The target was a single-stranded DNA-binding protein from the Terrabacteria group.

Target sequence: MMNEVVLVGRLTKDPEVVTTENNKKRALITLAVPRKFKNVDGIYETDFIRIVLWNVIALNTKEYCKSGDLLGVKGRIQINSYKDSEENTHYSTDIIAEKITFLTSKKANDVQETIEEEE

Starting antibody Fv (H: marks the heavy chain and L: the light, target residues have no prefix, and each chain is numbered sequentially): VH: QVQLQESGPGLVKPSETLSLTCSISGVSVDDALWSWIRQSPGKGLEWIGYIFDEVVTEYNPSLKSRLTISVDTSKNQFSLKITSVTAADTAVYYCASVKIVKGKLEDYWGQGTPVTVSS VL: EIVLTQSPATLSVSPGGRASLSCRASQSVSSYLSWYQQKPGQAPRLVIYGASSLATDISPRFSGSRSGTDFNLTISRMQSGDFAVYFCQQDLLLPWTFGQGTKLEIK

Here is the predicted structure of the unmutated complex.
């Protein structure tokens, strides 16, 4: 049996880590992954893929990564269900990171030099 | 500790296929993003493409229609094929990778293998 | 495709001196610019990444800076092992591209 997701993409925002009720560390990141094919208008669209990071993976990603950095992600798909207050069942599809490879890095002082030109 | 070594024929006839292998030791081929880069007197250093985790590939558009990069996990190797070669493909070919180790980028390169395309 | 233009093509510096190498990008690459050193018969070696961060085991005599699309590599107190060809490389946009190189030779 196999459940594997492999992605290479750029981080869209600086990671933020929260501590859950069970004292686990969690981060939600979004990776920008360009498609390898054009749409009907001849444009390469980008997928913005949300990934859930747990514990040491979350902490390392926050330590080593900033917005724009290139990451390699290996993970799995996880389906979760929950019921709302009206007893309706909802399903979510999550990508859970199992390994992250940090491929590029951006210095903090560059952010200050770039802000005046880009914002 | 991490070592990369290119191998393959040093002479390839025009219109045939250039085929190279990079042997990796000290780290698993599944643990990094692996690139092919070539160097010629006329064009300098040129990025050919990369592969991450056996399946995620990106190719230089100038070569894309002729390229295949693949992994053989049982041998801890990744390979390059360029079809329909011409004299313009004469170069020294490198396999390479970068990754963050202890908060800093480290690079790994093979020693380079010269390939000549000639009758 | 992002073109990186290095200058000068060749720079002669006395041992113990200071070298300054320039790389200009054809469009913004943010700080996703690296500097590589290559000695004759060897593969390139990373010296600076992220415009100004030292790679592992690289002397702090090397420093990098950015002003917009202009990048500089500075080497102080030149030693015999520093005379080599230096390449800048951007890894923001595919295809990743290199500059044409600056040869740093003994005066």
């Amino acid at each position: 049996m196999m459940n594997e997701v492999v992605l290479v993409g750029r981080l869209t925002k600086d990671p933020e880590v929260v501590t859950t009720e069970n004292n686990k560390k969690r981060a939600l990141i979004t990776l920008a992954v360009p498609r390898k094919f054009k749409n009907v208008d001849g444009i390469y669209e980008t997928d913005f893929i949300r990934i859930v990071l747990w514990n040491v993976i979350a902490l390392n990603t926050k330590e080593y990564c900033k917005s724009g950095d290139l990451l390699g992600v290996k993970g799995r798909i996880q389906i979760n269900s929950y019921k709302d207050s009206e007893e309706n069942t909802h399903y979510s599809t999550d990508i859970i990171a199992e390994k992250i490879t940090f491929l590029t890095s951006k210095k903090a002082n560059d952010v200050q030099e770039t802000i005046e030109e880009e914002e | 500790q991490v070592q990369l070594q290119e191998s393959g024929p040093g002479l390839v006839k025009p219109s045939e296929t250039l085929s190279l292998t990079c042997s990796i030791s000290g780290v698993s081929v599944d643990d990094a993003l692996w690139s092919w880069i070539r160097q010629s007197p006329g064009k300098g250093l040129e990025w050919i493409g990369y592969i991450f985790d056996e399946v995620v590939t990106e190719y230089n558009p100038s070569l894309k229609s002729r390229l295949t990069i693949s992994v053989d996990t049982s041998k801890n190797q990744f390979s390059l094929k360029i079809t329909s070669v011409t004299a313009a493909d004469t170069a020294v070919y490198y396999c390479a990778s970068v990754k963050i180790v202890k908060g800093k980028l480290e690079d790994y390169w093979g020693q380079g293998t010269p390939v000549t395309v000639s009758s | 495709e992002i073109v990186l233009t290095q200058s000068p093509a060749t720079l002669s510096v006395s041992p113990g001196g200071r070298a300054s190498l320039s790389c200009r990008a054809s469009q913004s690459v943010s700080s996703y610019l690296s500097w590589y050193q290559q000695k004759p018969g060897q593969a390139p070696r990373l010296v600076i990444y992220g415009a100004s961060s030292l790679a592992t085991d690289i002397s702090p005599r090397f420093s990098g800076s950015r002003s917009g699309t202009d990048f500089n590599l500075t080497i102080s107190r030149m030693q015999s092992g520093d005379f080599a060809v230096y390449f800048c490389q951007q890894d923001l946009l595919l295809p990743w591209t290199f500059g044409q190189g600056t040869k740093l030779e003994i005066k």

All structures and outcomes here were computed predictions, and none was confirmed by experiment.

## Trial 1: H:V56P

H:V56, in CDR-H2, rested against V6 and V8 on a target strand. Replacing it with proline was likely a major setback, and the starting design remained the template. No reliable complex could be modelled. Proline restricts the backbone and lacks an amide hydrogen, so it may have distorted the loop covering this hydrophobic patch.

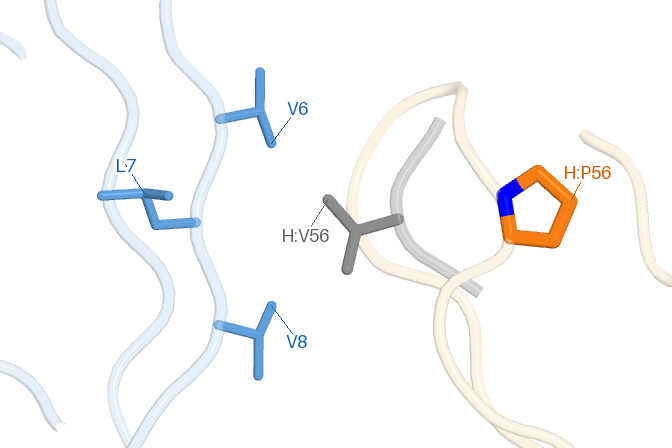
H:V56P beside target V6, L7 and V8, with the old side chain gray, the new one orange and target residues blue. These views use one predicted model apiece and draw its polar contacts as dashes; the text follows the consensus of the predictions, so the two can differ.

## Trial 2: L:A55G and L:D91M

L:A55, in CDR-L2, had no consistent contact with the target. L:D91, in CDR-L3, lay against T104 and hydrogen-bonded to R10 through its backbone. The double variant was predicted to bind more strongly and became the template.

Methionine kept both contacts, glycine made none, and H:D30 lost a backbone hydrogen bond to K74. A neutral side chain may be cheaper to bury against T104 than a carboxylate, but the contacts did not explain the gain, and neither mutation was tested alone.

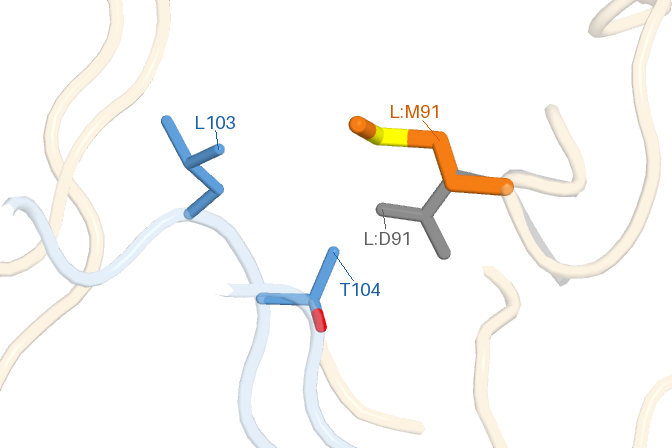
L:D91M with target L103 and T104.

## Trial 3: H:F52Q and L:Y32F

H:F52, in CDR-H2, covered V6, V8, G72, K74 and T101 on the target's sheet. L:Y32, in CDR-L1, lay across G68, D69 and T104 to K106, hydrogen-bonding to D69 and the backbone from S67 to D69. The prediction was for sharply reduced binding, and the template stood.

The variant could not be placed on the target with any certainty. Glutamine put a polar amide on a largely nonpolar surface, while phenylalanine removed the tyrosine's hydrogen-bonding hydroxyl. Either could have been responsible.

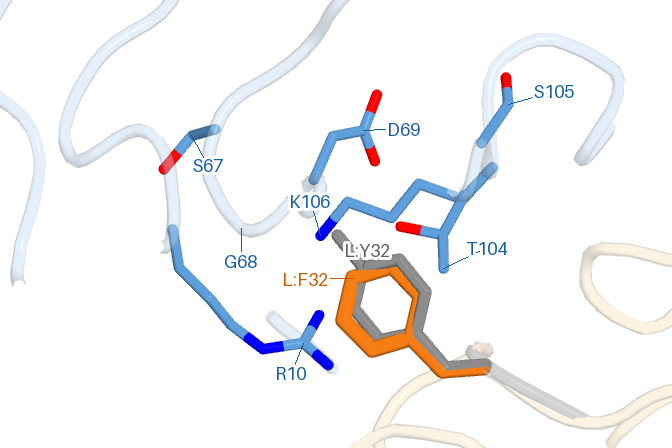
L:Y32F laid onto the template's pose, with target R10, S67 to D69 and T104 to K106.

## Trial 4: L:Y32L

Here L:Y32, which bridged the S67 to D69 and T104 to K106 segments, was changed alone. Leucine likely made the antibody a looser binder, and it was not kept.

It still touched T104 and K106 but lost all contact with S67 to D69, and a new hydrogen bond from L:S30 to K106 did not compensate. The site seemed to need a hydroxyl held out on a ring, which neither leucine nor phenylalanine supplies.

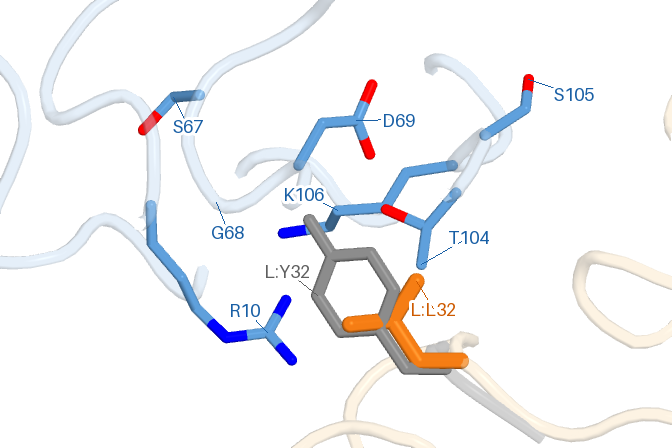
L:Y32L among target R10, S67 to D69 and T104 to K106.

## Trial 5: H:F52Y and L:S31A

H:F52 sat on the patch around V6, V8 and G72, while L:S31 only grazed K106. Together these mutations were likely a wash, so the template stayed.

Tyrosine kept most of the packing, gave up K74, and hydrogen-bonded to T101 and the G72 backbone. Alanine remained as peripheral as serine. The ring probably did the main work, with the new bonds roughly repaying the cost of burying a hydroxyl.

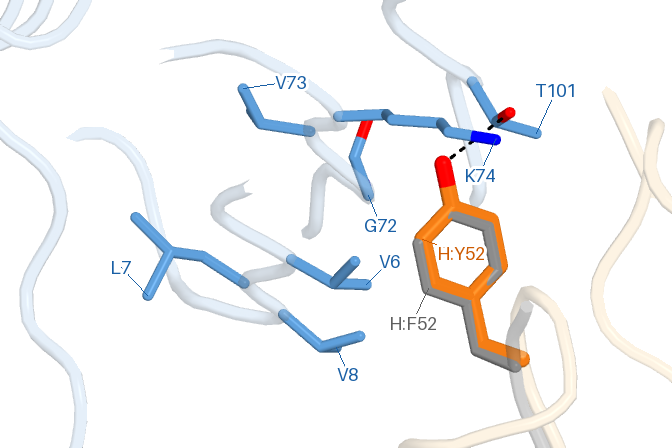
H:F52Y over target V6 to V8, G72 to K74 and T101.

## Trial 6: H:D53E

H:D53, in CDR-H2, touched V6 and formed a salt bridge with K74, close to the like charge of E4. With glutamate there, computed binding was stronger than the template's, and the mutation was carried forward.

The salt bridge moved to K99, while contact with V6 and K74 and the proximity to E4 persisted. H:L33 also gained contact with V8, and H:F52 with V73. The extra methylene may have let the acid reach a lysine while its neighbours settled more closely onto the sheet.

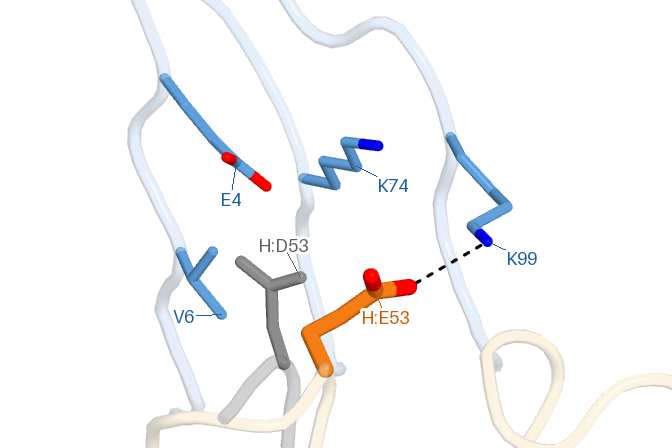
H:D53E with target E4, V6, K74 and K99.

## Trial 7: H:I100K and H:K102G

In CDR-H3, H:I100 nestled against Y64 and F102 and shared a backbone-to-backbone hydrogen bond with F102. H:K102 only brushed Y64 and V111. The pair had no appreciable predicted effect on binding and was left behind.

The new lysine kept both interactions with F102 and traded packing against Y64 for hydrogen bonds to its backbone and to S105. Glycine stayed marginal. Elsewhere, L:Y32 reached S105 and L:R66 formed a salt bridge with D110. The polar gains may simply have offset the lost hydrophobic contact.

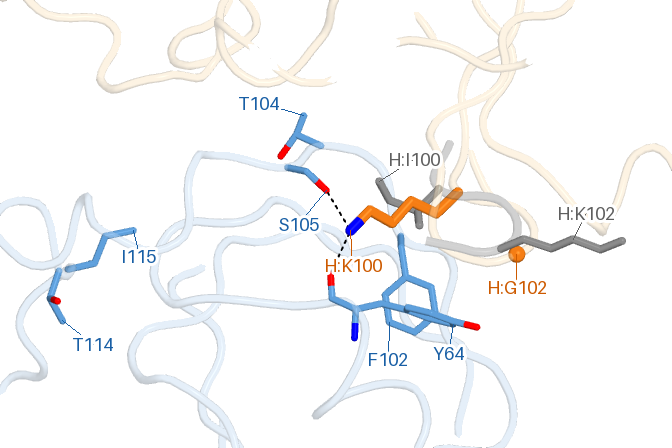
H:I100K and H:K102G with target Y64, F102, T104, S105, T114 and I115.

## Trial 8: H:K99Q and L:L54F

H:K99, in CDR-H3, leaned on T101, whereas L:L54, in CDR-L2, had no lasting contact with the target. These mutations likely made the antibody a tighter binder, and both entered the template.

Glutamine still leaned on T101 and phenylalanine made no regular contact, so the contacts left the gain unexplained. Removing a positive charge near a lysine-bearing surface might have helped, but the credit could not be divided.

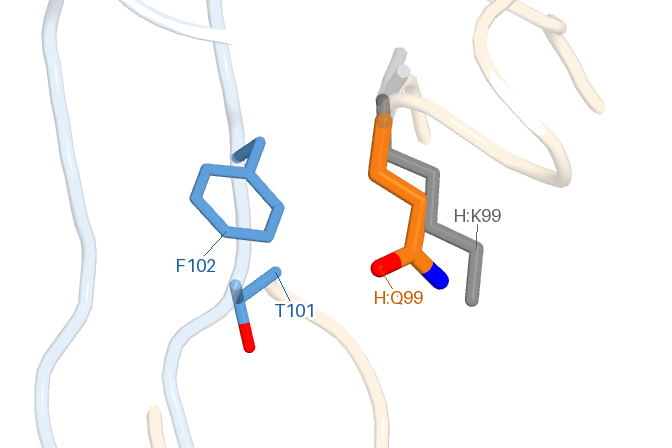
H:K99Q beside target T101 and F102.

## Trial 9: H:Q99M and H:I100K

H:Q99 lay against T101, and H:I100 against Y64 and F102. Changing them together was likely a setback, and the template was retained.

Methionine left T101 and scarcely reached F102. Lysine behaved as in trial 7, and L:Y32 again picked up S105. Since the lysine had been tolerated there, suspicion fell on the lost T101 contact, although the partner mutation and the template both differed.

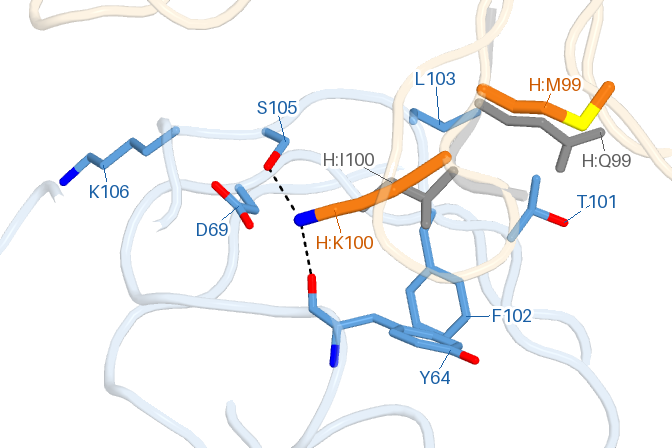
H:I100K and H:Q99M with target Y64, D69, T101 to L103, S105 and K106.

## Trial 10: H:E53Y and L:L92R

H:E53 touched V6 and K74 and paired with the target's K99. L:L92, in CDR-L3, hydrogen-bonded to R10 through its backbone. This variant's predicted binding was on par with the template's, and it was not adopted.

Tyrosine kept the packing but gave up the salt bridge. H:D30 lost a backbone hydrogen bond to K99, and H:F52 lost T101. Arginine preserved the bond to R10 while placing a like charge beside it. Relief from E4's repulsion may have balanced these costs, and the H:E53 salt bridge appeared dispensable.

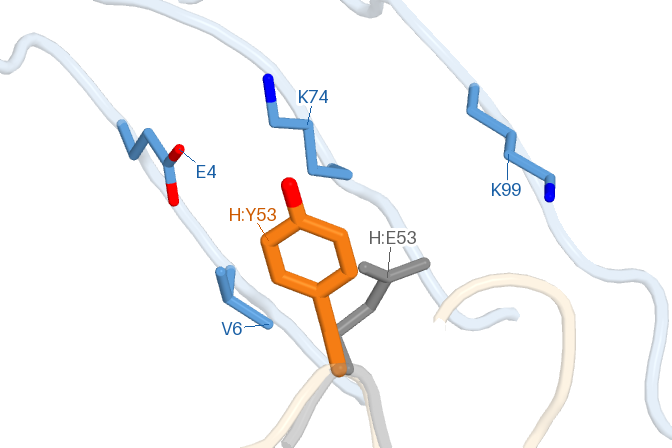
H:E53Y with target E4, V6, K74 and K99.

## Trial 11: H:L105F and L:S30D

H:L105, in CDR-H3, just reached F102 and L103, and L:S30, in CDR-L1, had only a glancing contact with K106. The mutations were predicted to enhance binding, and the variant became the template.

Phenylalanine spread over L103, T104 and S105, and aspartate met K106 in a salt bridge. The backbone of L:F54 gained a hydrogen bond to N109, while L:Y49 lost S105. A broader side chain and a complementary charge both plausibly suited this loop, though their shares were not separated.

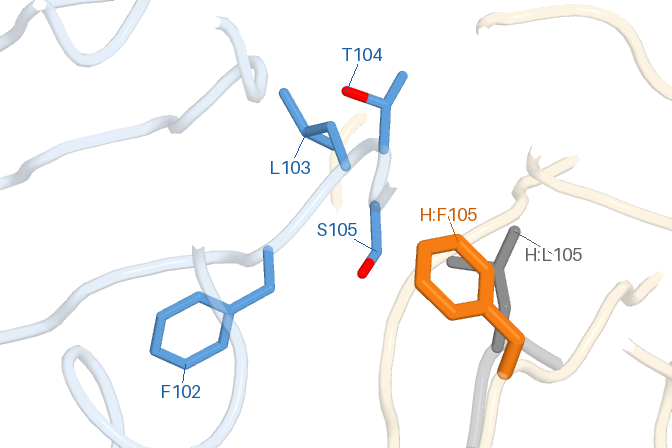
H:L105F along target F102 to S105.

## Trial 12: H:F52M and H:T57V

H:F52 now covered V6, V8, G72, V73 and T101, and H:T57, also in CDR-H2, hydrogen-bonded to K36 through its backbone. The pair likely loosened binding and was dropped.

Valine kept the bond to K36, but methionine held only V8 and G72. New contacts of H:V56 with V8 and L:Y49 with S105 did not make up the difference. The shrunken footprint was the likelier cause, consistent with a preference for a flat ring at H:52.

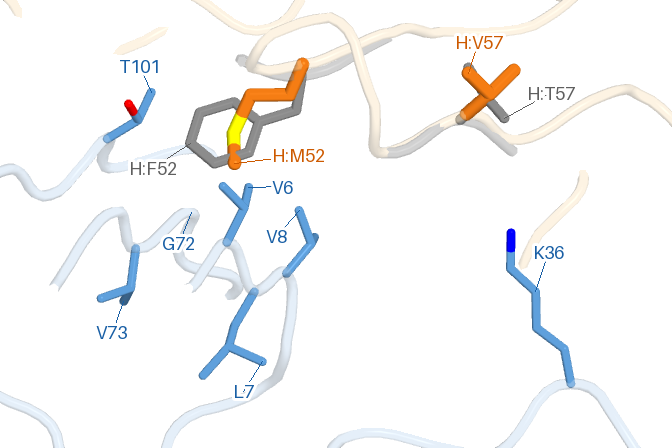
H:F52M and H:T57V with target V6 to V8, K36, G72, V73 and T101.

## Trial 13: H:D31L and H:G103T

H:D31, in CDR-H1, formed a salt bridge with the target's K99, and H:G103, in CDR-H3, skimmed Y64. This combination was likely a large setback, leaving the template unchanged.

Leucine lost the bridge and hardly touched K99 or T101. Threonine stayed at the edge of Y64, and H:V56 gained V8. The missing charge was the visible loss, but a branched residue in place of glycine could also have strained CDR-H3.

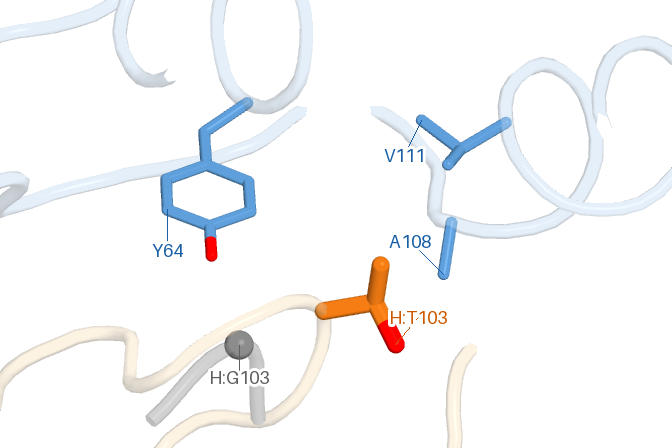
H:G103T near target Y64, A108 and V111.

## Trial 14: L:L92G

L:L92 engaged R10 only through a backbone hydrogen bond. With its side chain removed, modelled binding matched the template's, and leucine was retained.

Glycine made the same bond, and H:V56 picked up V8. Together with the arginine of trial 10, this suggested that the side chain here mattered little.

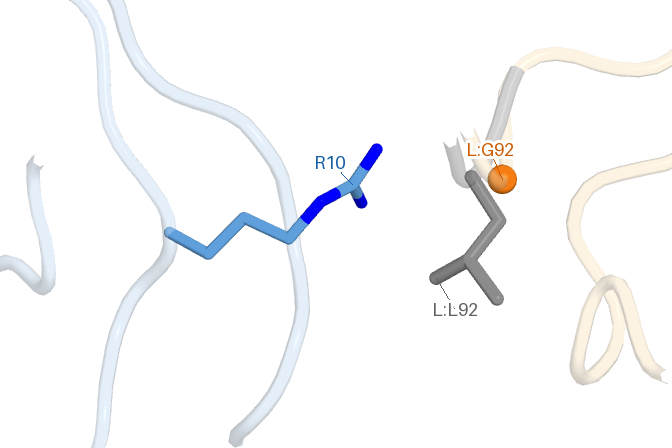
L:L92G beside target R10.

## Trial 15: H:E58N and H:I100P

H:E58, in CDR-H2, sat at the fringe of K36, while H:I100 contacted Y64 and F102 and bonded to the F102 backbone. Predicted binding fell steeply, and neither mutation was kept.

Asparagine remained marginal. Proline lost Y64 and the backbone bond, and only brushed F102 and V111 to E113. H:F52, H:E53 and H:Q99 also shed contacts, though H:V56, H:T57 and H:F105 gained some. Proline probably broke a backbone pairing that both isoleucine and lysine could make, although it was not tested alone.

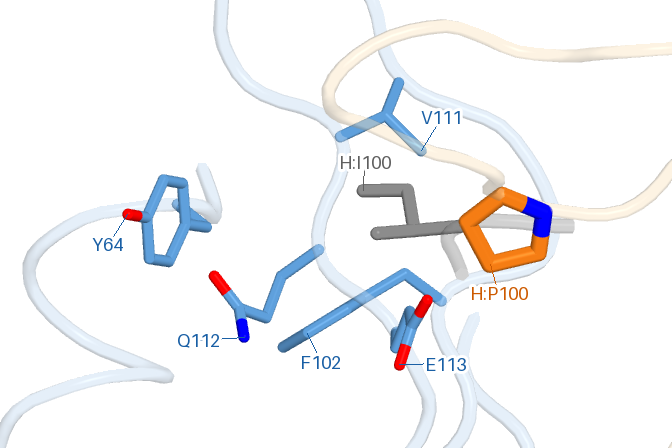
H:I100P with target Y64, F102 and V111 to E113.

## Trial 16: H:Y50I and H:V98N

H:Y50, in CDR-H2, lightly touched V8, and H:V98, in CDR-H3, lightly touched L103. These mutations likely made the antibody a far looser binder, and the template stood.

Isoleucine drew away from the target and asparagine stayed marginal. L:Y32 gained S105, but H:F105 lost T104 and S105. Such faint direct contacts hardly explained the drop, so one or both original residues may have supported the binding loops.

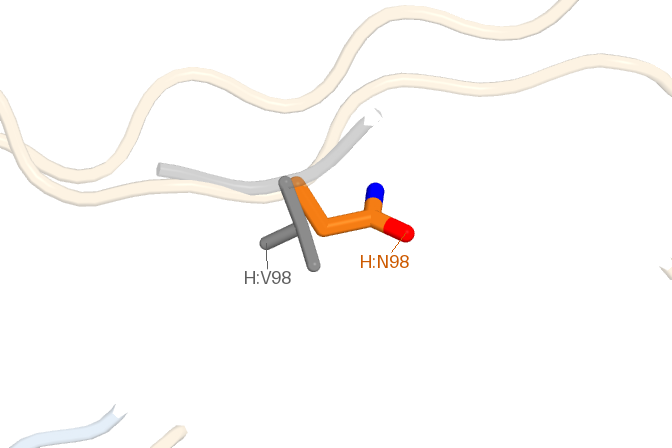
H:V98N, with no target residue close enough to be drawn.

## The final design

The best design was the template from trial 11, carrying H:D53E, H:K99Q, H:L105F, L:S30D, L:L54F, L:A55G and L:D91M. It was predicted to bind far better than the start, with a confidently modelled interface.

Final sequences: VH: QVQLQESGPGLVKPSETLSLTCSISGVSVDDALWSWIRQSPGKGLEWIGYIFEEVVTEYNPSLKSRLTISVDTSKNQFSLKITSVTAADTAVYYCASVQIVKGKFEDYWGQGTPVTVSS VL: EIVLTQSPATLSVSPGGRASLSCRASQSVDSYLSWYQQKPGQAPRLVIYGASSFGTDISPRFSGSRSGTDFNLTISRMQSGDFAVYFCQQMLLLPWTFGQGTKLEIK

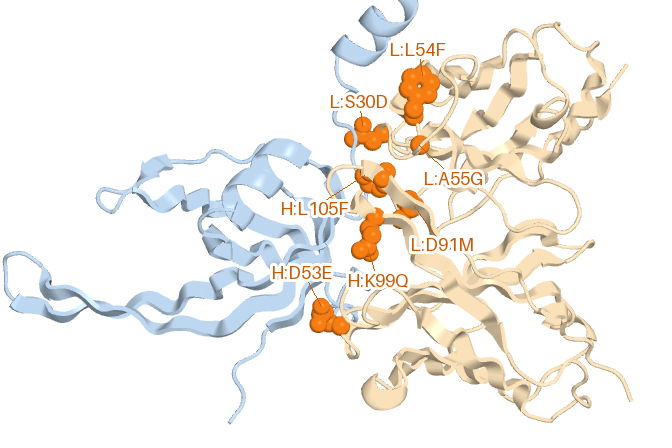
The whole final complex, with the target pale blue, the antibody pale orange and side chains that differ from the start as orange spheres.

## What the target wanted

The predictions favored an aromatic ring at H:52 over V6, V8 and G72, flanked by the valines at H:55 and H:56. They favored tyrosine at L:32, bonding to G68 and D69, and a residue at H:100 able to pair with the F102 backbone. Around the target's lysines they favored acids: glutamate over aspartate at H:53 and, on evidence from paired mutations, aspartates at H:31 for K99 and L:30 for K106. Phenylalanine at H:105, glutamine at H:99 and methionine at L:91 suited the stretch from T101 to S105, though each arrived with a partner. L:92 seemed to need only its backbone.

The predictions argued against proline at H:56 or H:100, nonaromatic residues at H:52, and losing the L:Y32 hydroxyl. They also counselled caution with H:Y50, H:V98 and H:G103, which made little contact yet were changed in some of the poorest variants.